The target is ferredoxin from Bacillota.

Target sequence: MSVDKKKVEKDVTVTIGGQSFVVPAGSKVKDAAASAGIEIPVLKIDPATCKGCTLCVKVCENEAVSGEKKEPHAIDPDKCVRCGECLAKCKTGSIVPA

Starting minibinder sequence: SPPPNGLEMVLKIIQKPPKGLSVSDLLDLDAEPVNNMSSDEVADYMEETFPESGKIFKAAVKEIKAAS

Modelled complex:
């Protein structure tokens, strides 16, 4: 074997932006993005529009969101895993890509 | 340039996610099936699989296609 194969059953080819990338079978969209060098943006809360409903604090399992009720909240980018659950729950649309 | 397939469409949407979208649902998809889908097929798949996020995703697909 002149080149070690990855330890998966097979590799598959995905196409992103007209370029082909080889990824292991069973790879997730997240893994394909990483192979293509595509960065998933961090999220932030716009304090000008956030009304402090606390839904984003409640859904964040990484405890990346902080704030008091009825006051603007903030996302800690170091704790955020970019899952988007806060974005899904925010009613004011205050959560935007950084 | 060729039209985006399902995988490229998912990635485009993740990079500018619309309000109400769960990004983790998209990131956890298997890459091979979505790569083999068209953008219309992945929109239908998301709507069936994730009732609320999928509707938002499908609307985003339509907006991107209308702008191209």
């Amino acid at each position: 074997m002149s080149v070690d194969k990855k330890k998966v059953e097979k590799d598959v080819t995905v196409t992103i932006g007209g370029q082909s990338f080889v990824v292991p079978a069973g790879s997730k969209v997240k893994d394909a993005a990483a192979s293509a060098g595509i960065e998933i943006p961090v999220l932030k809360i716009d304090p000008a529009t956030c009304k402090g409903c606390t839904l984003c604090v409640k859904v964040c399992e990484n405890e990346a969101v902080s704030g008091e009720k009825k006051e603007p909240h903030a996302i800690d980018p170091d704790k955020c895993v970019r899952c988007g659950e806060c974005l899904a729950k925010c009613k004011t649309g205050s959560i935007v890509p950084a | 340039s060729p039209p985006p397939n399902g995988l490229e469409m998912v990635l485009k949407i993740i990079q500018k996610p619309p309000k109400g979208l769960s990004v983790s649902d998209l990131l956890d998809l298997d890459a091979e099936p979505v790569n083999n889908m068209s953008s219309d097929e992945v929109a239908d798949y998301m709507e069936e699989t994730f009732p609320e996020s999928g509707k938002i995703f499908k609307a985003a697909v339509k907006e991107i296609k209308a702008a191209s």

All structures and binding effects here are predicted by computation, with no experimental measurements behind them.

The first variant, V23M/S24K, ranks better than the start and becomes the running best. In the binder's second helix, V23 meets only target G84, whereas the longer methionine also reaches P41, L43 and L87, plausibly filling a hydrophobic patch. Binder K24 keeps the backbone hydrogen bond to target C83 but loses serine's bond to E85. The effects of the two substitutions cannot be separated.

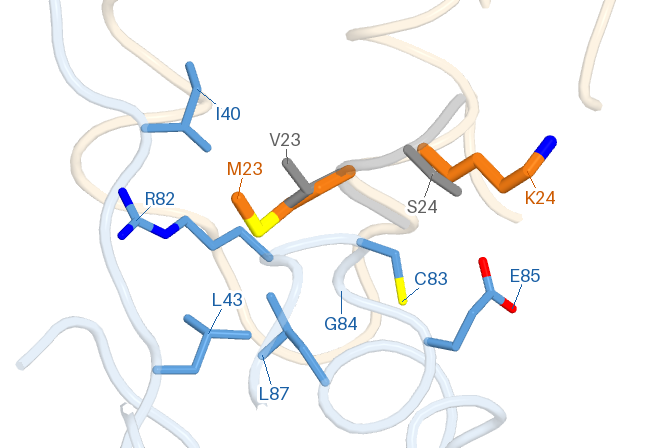
V23M/S24K near target L43, C83, G84, E85 and L87, with old side chains gray, new ones orange and target residues blue. Here and below, any dashes link polar atoms that lie close in one sampled model; the description keeps to bonds found in a majority of the models.

K16N/S22K ranks about the same as the running best and is not kept. Binder loop position 16 only grazes target P97 with either residue. At 22, lysine turns a hydrogen bond with target E85 into a salt bridge, but lost contacts elsewhere, including binder K19 with target K91, may offset that.

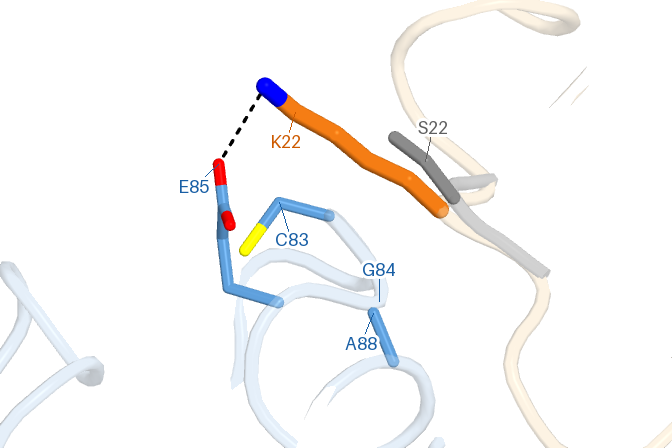
S22K beside target G84, E85 and A88.

S22K/P33E is predicted to be harmless, with no gain, so the running best stays. The salt bridge to target E85 forms again, while the one between binder D30 and target K28 disappears. Binder position 33 has no lasting target contact before or after.

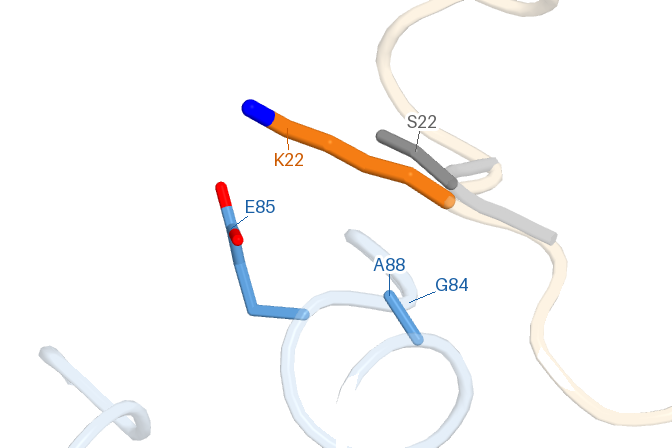
S22K with target G84, E85 and A88.

V10I/S22K/F50H is computed to be favorable, and all three substitutions carry forward. In the binder's first helix, isoleucine rests against target V29 as valine did, with slightly more hydrocarbon to bury. K22 pairs with target E85, and binder position 50 stays off the interface. Since S22K brought no net gain earlier, the salt bridge alone is an unlikely explanation.

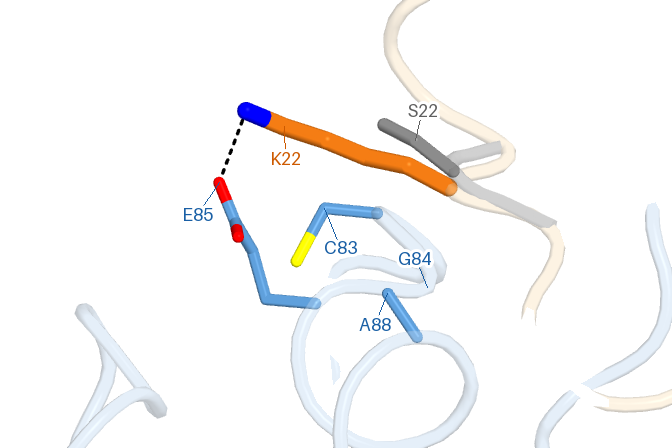
S22K next to target C83, G84, E85 and A88.

With S39A/E48K the ranking hardly moves, and neither substitution is retained. Both sit in the binder's fourth helix without steady target contact, which probably explains why even a charge reversal matters little.

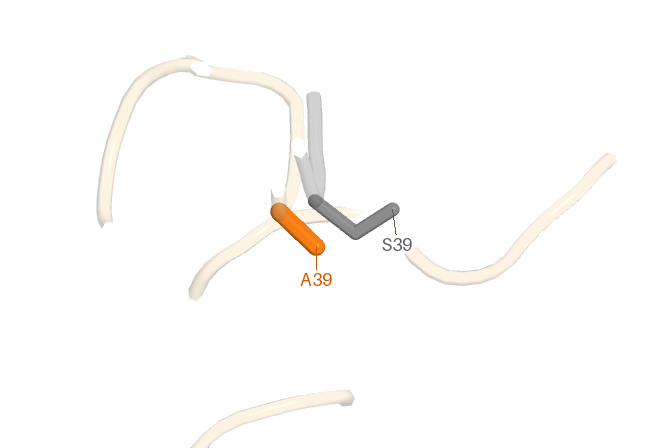
S39A, with no target residue close enough to be drawn.

L11F/K22L ranks worse and is dropped. Binder L11 lies against target I16, V29 and A33, and phenylalanine extends this to A32 and I38, though a rigid ring may fit less comfortably. Leucine at binder 22 touches target E85 and A88 but cannot form the salt bridge. Either change could be responsible.

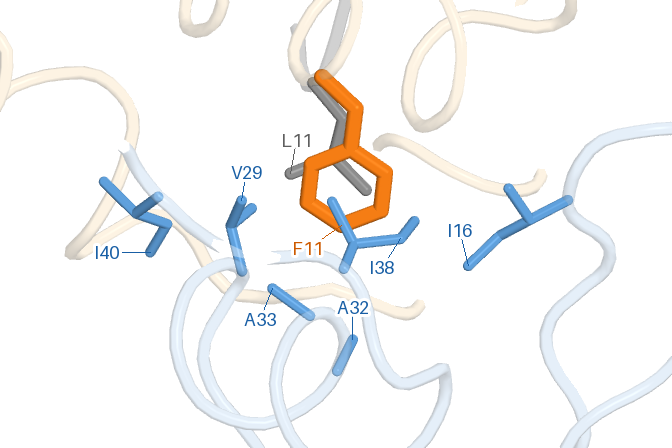
L11F among target I16, V29, A32, A33 and I38.

P3N/I14L is predicted to be helpful and gives the new running best. Binder position 3 makes no stable target contact, and L14 sits against target I40 just as isoleucine did. Leucine generally suits a helix better, but the contacts themselves do not explain the gain.

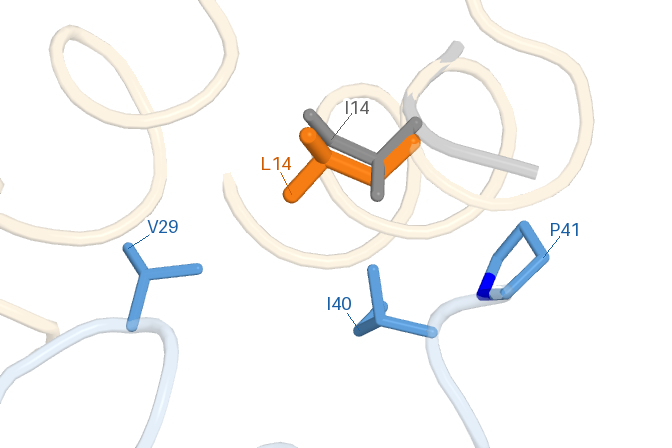
I14L near target V29, I40 and P41.

N5H/L11F is computed to be unfavorable and is set aside. Histidine loses the hydrogen bond from binder N5 to the backbone of target T15. F11 again spreads across the target's hydrophobic patch from I16 to I38. Its appearance in two poorer variants suggests that the ring is unwelcome, although it is never tested alone.

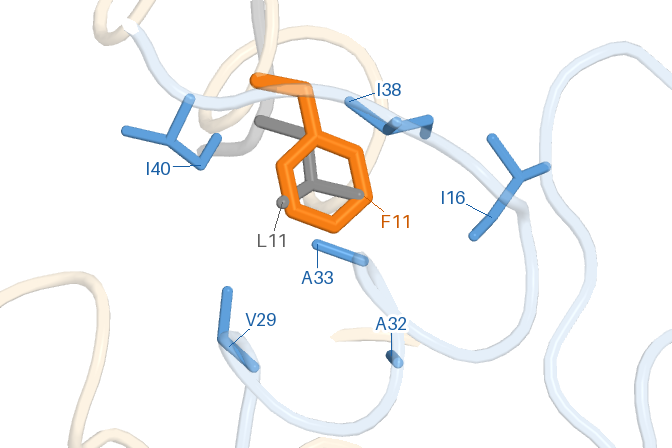
L11F facing target I16, V29, A33 and I38.

L11Q/L29M/A31Q also ranks worse, leaving the running best in place. Binder Q11 shifts from target I16 toward A33 and I38, putting a polar amide in hydrophobic surroundings. Binder M29 preserves the backbone bond to target V29. Binder Q31 adds a hydrogen bond to target S27 and touches V23, K28, V29 and A32, but binder N5 and L27 lose hydrogen bonds, hinting at a disturbed fit.

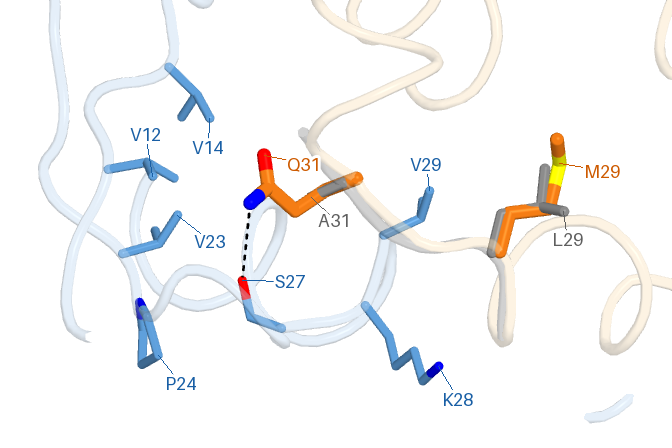
A31Q and L29M around target V23, S27, K28 and V29.

E8W/L14Y is predicted to be very harmful and is discarded. Tryptophan still touches target I16 but gives up binder E8's hydrogen bond to the G17 backbone. Tyrosine reaches past target I40 to P41 and bonds to the R82 backbone. Meanwhile binder G20 loses its backbone bond to target L87, and M23 leaves target L43 and G84, so the added bulk may be displacing that segment.

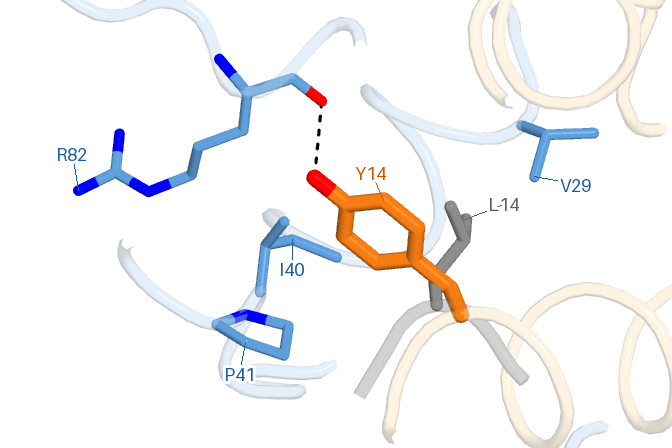
L14Y near target I40, P41 and R82.

K16N/L27R ranks better, and both substitutions join the running best. In the binder's second helix, L27 lies against target K30 and I40. Arginine gives up I40 and the backbone bond to target V29, but runs along R82 and C83 and hydrogen-bonds to the V81 and R82 backbone. Backbone carbonyls are good partners for arginine, which may outweigh the nearby positive charge of target K30. Binder K24 also gains a salt bridge to target E61. N16 still only brushes target P97, so R27 is the likelier contributor, though this is unproven.

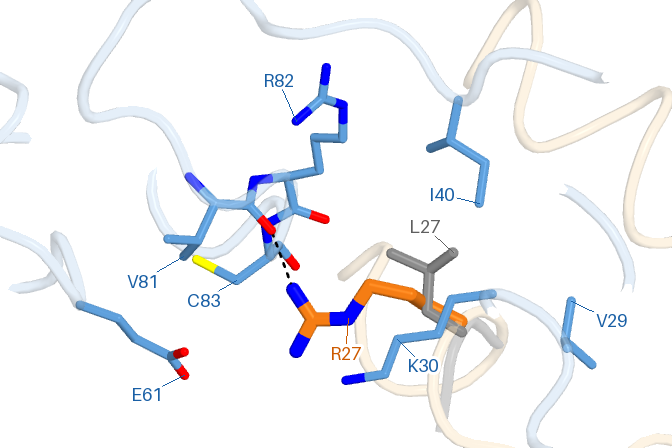
L27R beside target K30, V81, R82 and C83.

K22Y/N35Y comes out about level and is not adopted. Binder Y22 trades the salt bridge with target E85 for contact along E85, A88 and K89 and a hydrogen bond to K89. Binder Y35 lies on target V14 and T15 but loses the bond to the T15 backbone. The new surface contact may roughly repay the lost polar interactions.

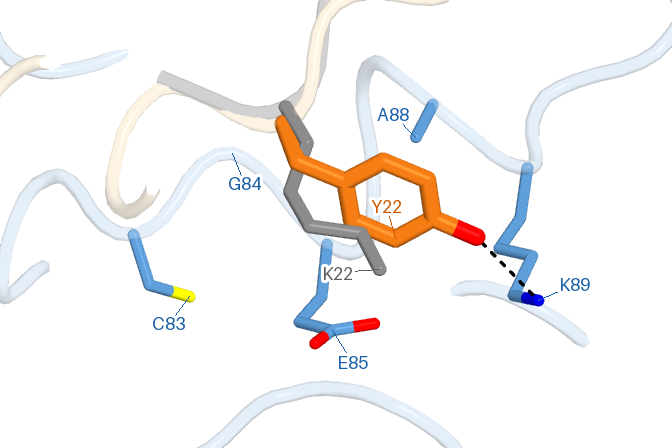
K22Y alongside target E85, A88 and K89.

D28N/N35D is computed to be unfavorable, so it goes no further. Binder N28 gains a hydrogen bond to target K30 but removes a negative charge near target K28 and K30. Binder D35 retains the contacts with target V14 and T15, although burying a charge there may be costly. Binder N5 also loses its bond to target T15.

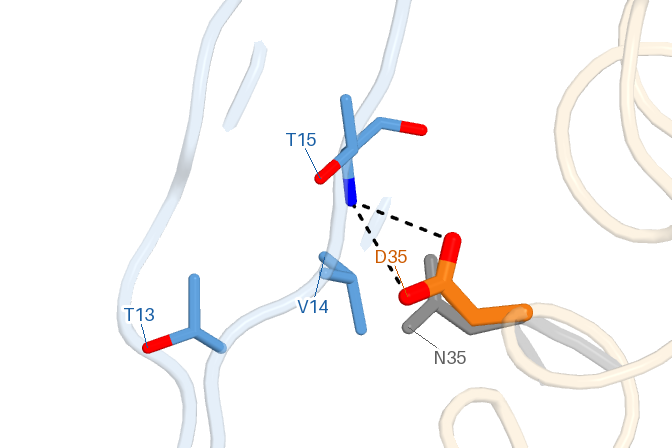
N35D next to target T13, V14 and T15.

P18L/K22R makes no clear difference to the ranking and is left out. Binder position 18 skims target L87 either way. R22 maintains the salt bridge to target E85 and adds contact with A88, but approaches the positive K89, so the effects may cancel.

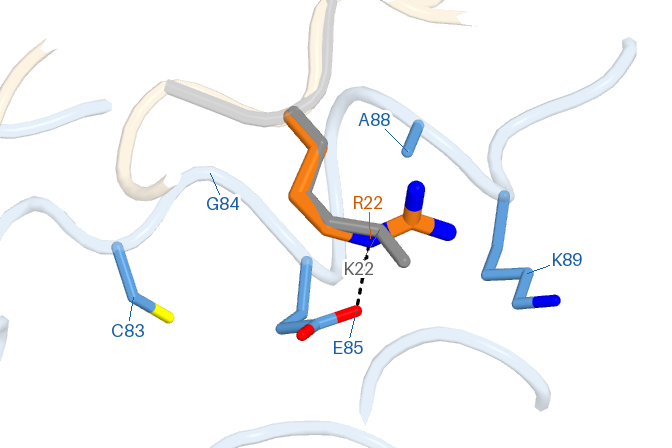
K22R with target E85, A88 and K89.

E8Y/A31N is predicted to be harmful and is not carried forward. Binder Y8 leans on target I16 and G17 without glutamate's hydrogen bond to the G17 backbone. Binder N31 adds hydrogen bonds along target S27, K28 and V29, while binder K24 loses its salt bridge to target E61. As with Q31, a richer set of contacts at this position does not yield a better design.

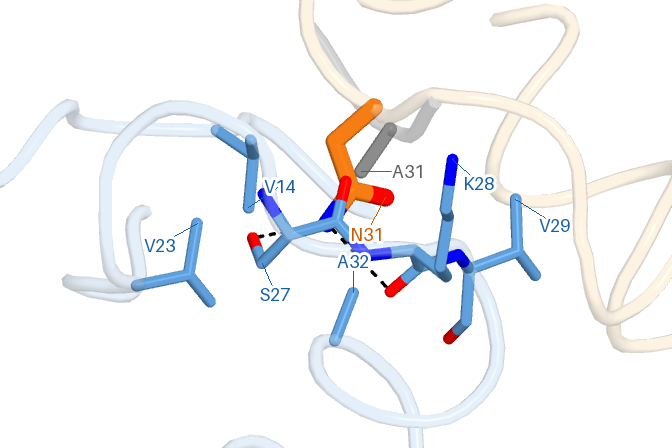
A31N near target V14, S27, K28 and V29.

L21K/D28W ranks far worse and is rejected. The original binder residues have only glancing contacts, L21 with target G84, L87 and A88, and D28 with target K28 and K30. The variant cannot be placed reliably on the target, so its contacts offer no explanation. Replacing a hydrophobic residue with a charge, or an acid with a bulky ring, might disrupt the binder's own shape.

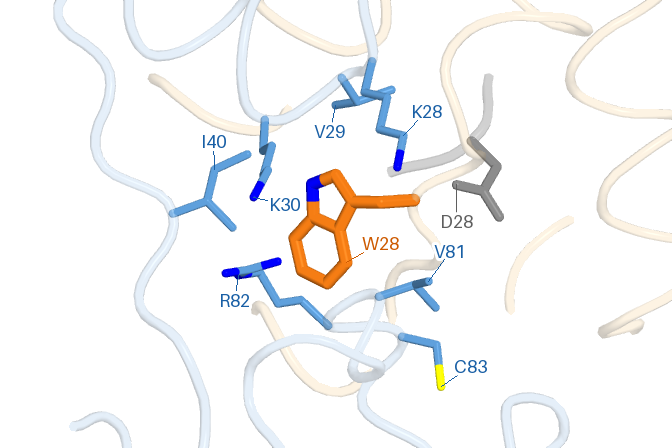
D28W near target K28, V29 and K30.

L14M/E32V is computed to be strongly unfavorable, and the running best stands. Binder M14 still meets target I40, and binder V32 still meets target V12. Elsewhere, the binder's L11, K24 and R27 lose interactions with target V29, E61 and R82, respectively. Flexible methionine may fit less well, or valine may weaken the binder's third helix, but the local contacts do not account for so large a drop.

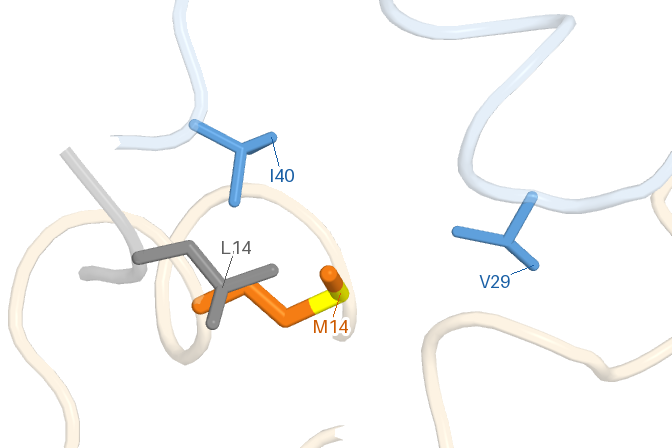
L14M beside target V29 and I40.

The best design overall is the one reached with K16N/L27R. It carries P3N/V10I/I14L/K16N/S22K/V23M/S24K/L27R/F50H, ranks far better than the start and has a confidently predicted interface.

Final sequence: SPNPNGLEMILKILQNPPKGLKMKDLRDLDAEPVNNMSSDEVADYMEETHPESGKIFKAAVKEIKAAS

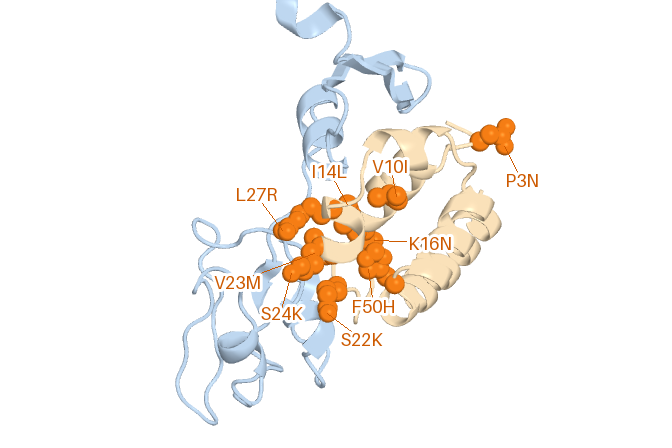
The whole final complex, with the target pale blue, the binder pale orange and side chains that differ from the start as orange spheres.

Against this target, the predictions favor medium-sized aliphatic side chains on the binder's first helix: L7, I10, L11 and L14 cover target V14, I16, V29, A33 and I40. Variants with phenylalanine or glutamine at 11, or tyrosine or methionine at 14, all rank worse, though each carries other substitutions too.

On the binder's second helix, the predictions favor long side chains: methionine at 23 against target L43 and L87, lysine at 24 near target E61 and E85, and arginine at 27 reaching the target's V81 and R82 backbone. Binder position 22 is more permissive, accepting lysine, arginine or tyrosine beside target E85.

The modelled interface also relies on backbone hydrogen bonds from binder positions 20, 24, 27, 29 and 31, and on the salt bridge from binder D30 to target K28. The predictions favor keeping the binder's N5 and E8 for their bonds to the target backbone, along with a small A31 and the original L21, D28 and E32. Above all, they argue against adding bulk merely to make more contact, since several variants that touch more of the target rank worse.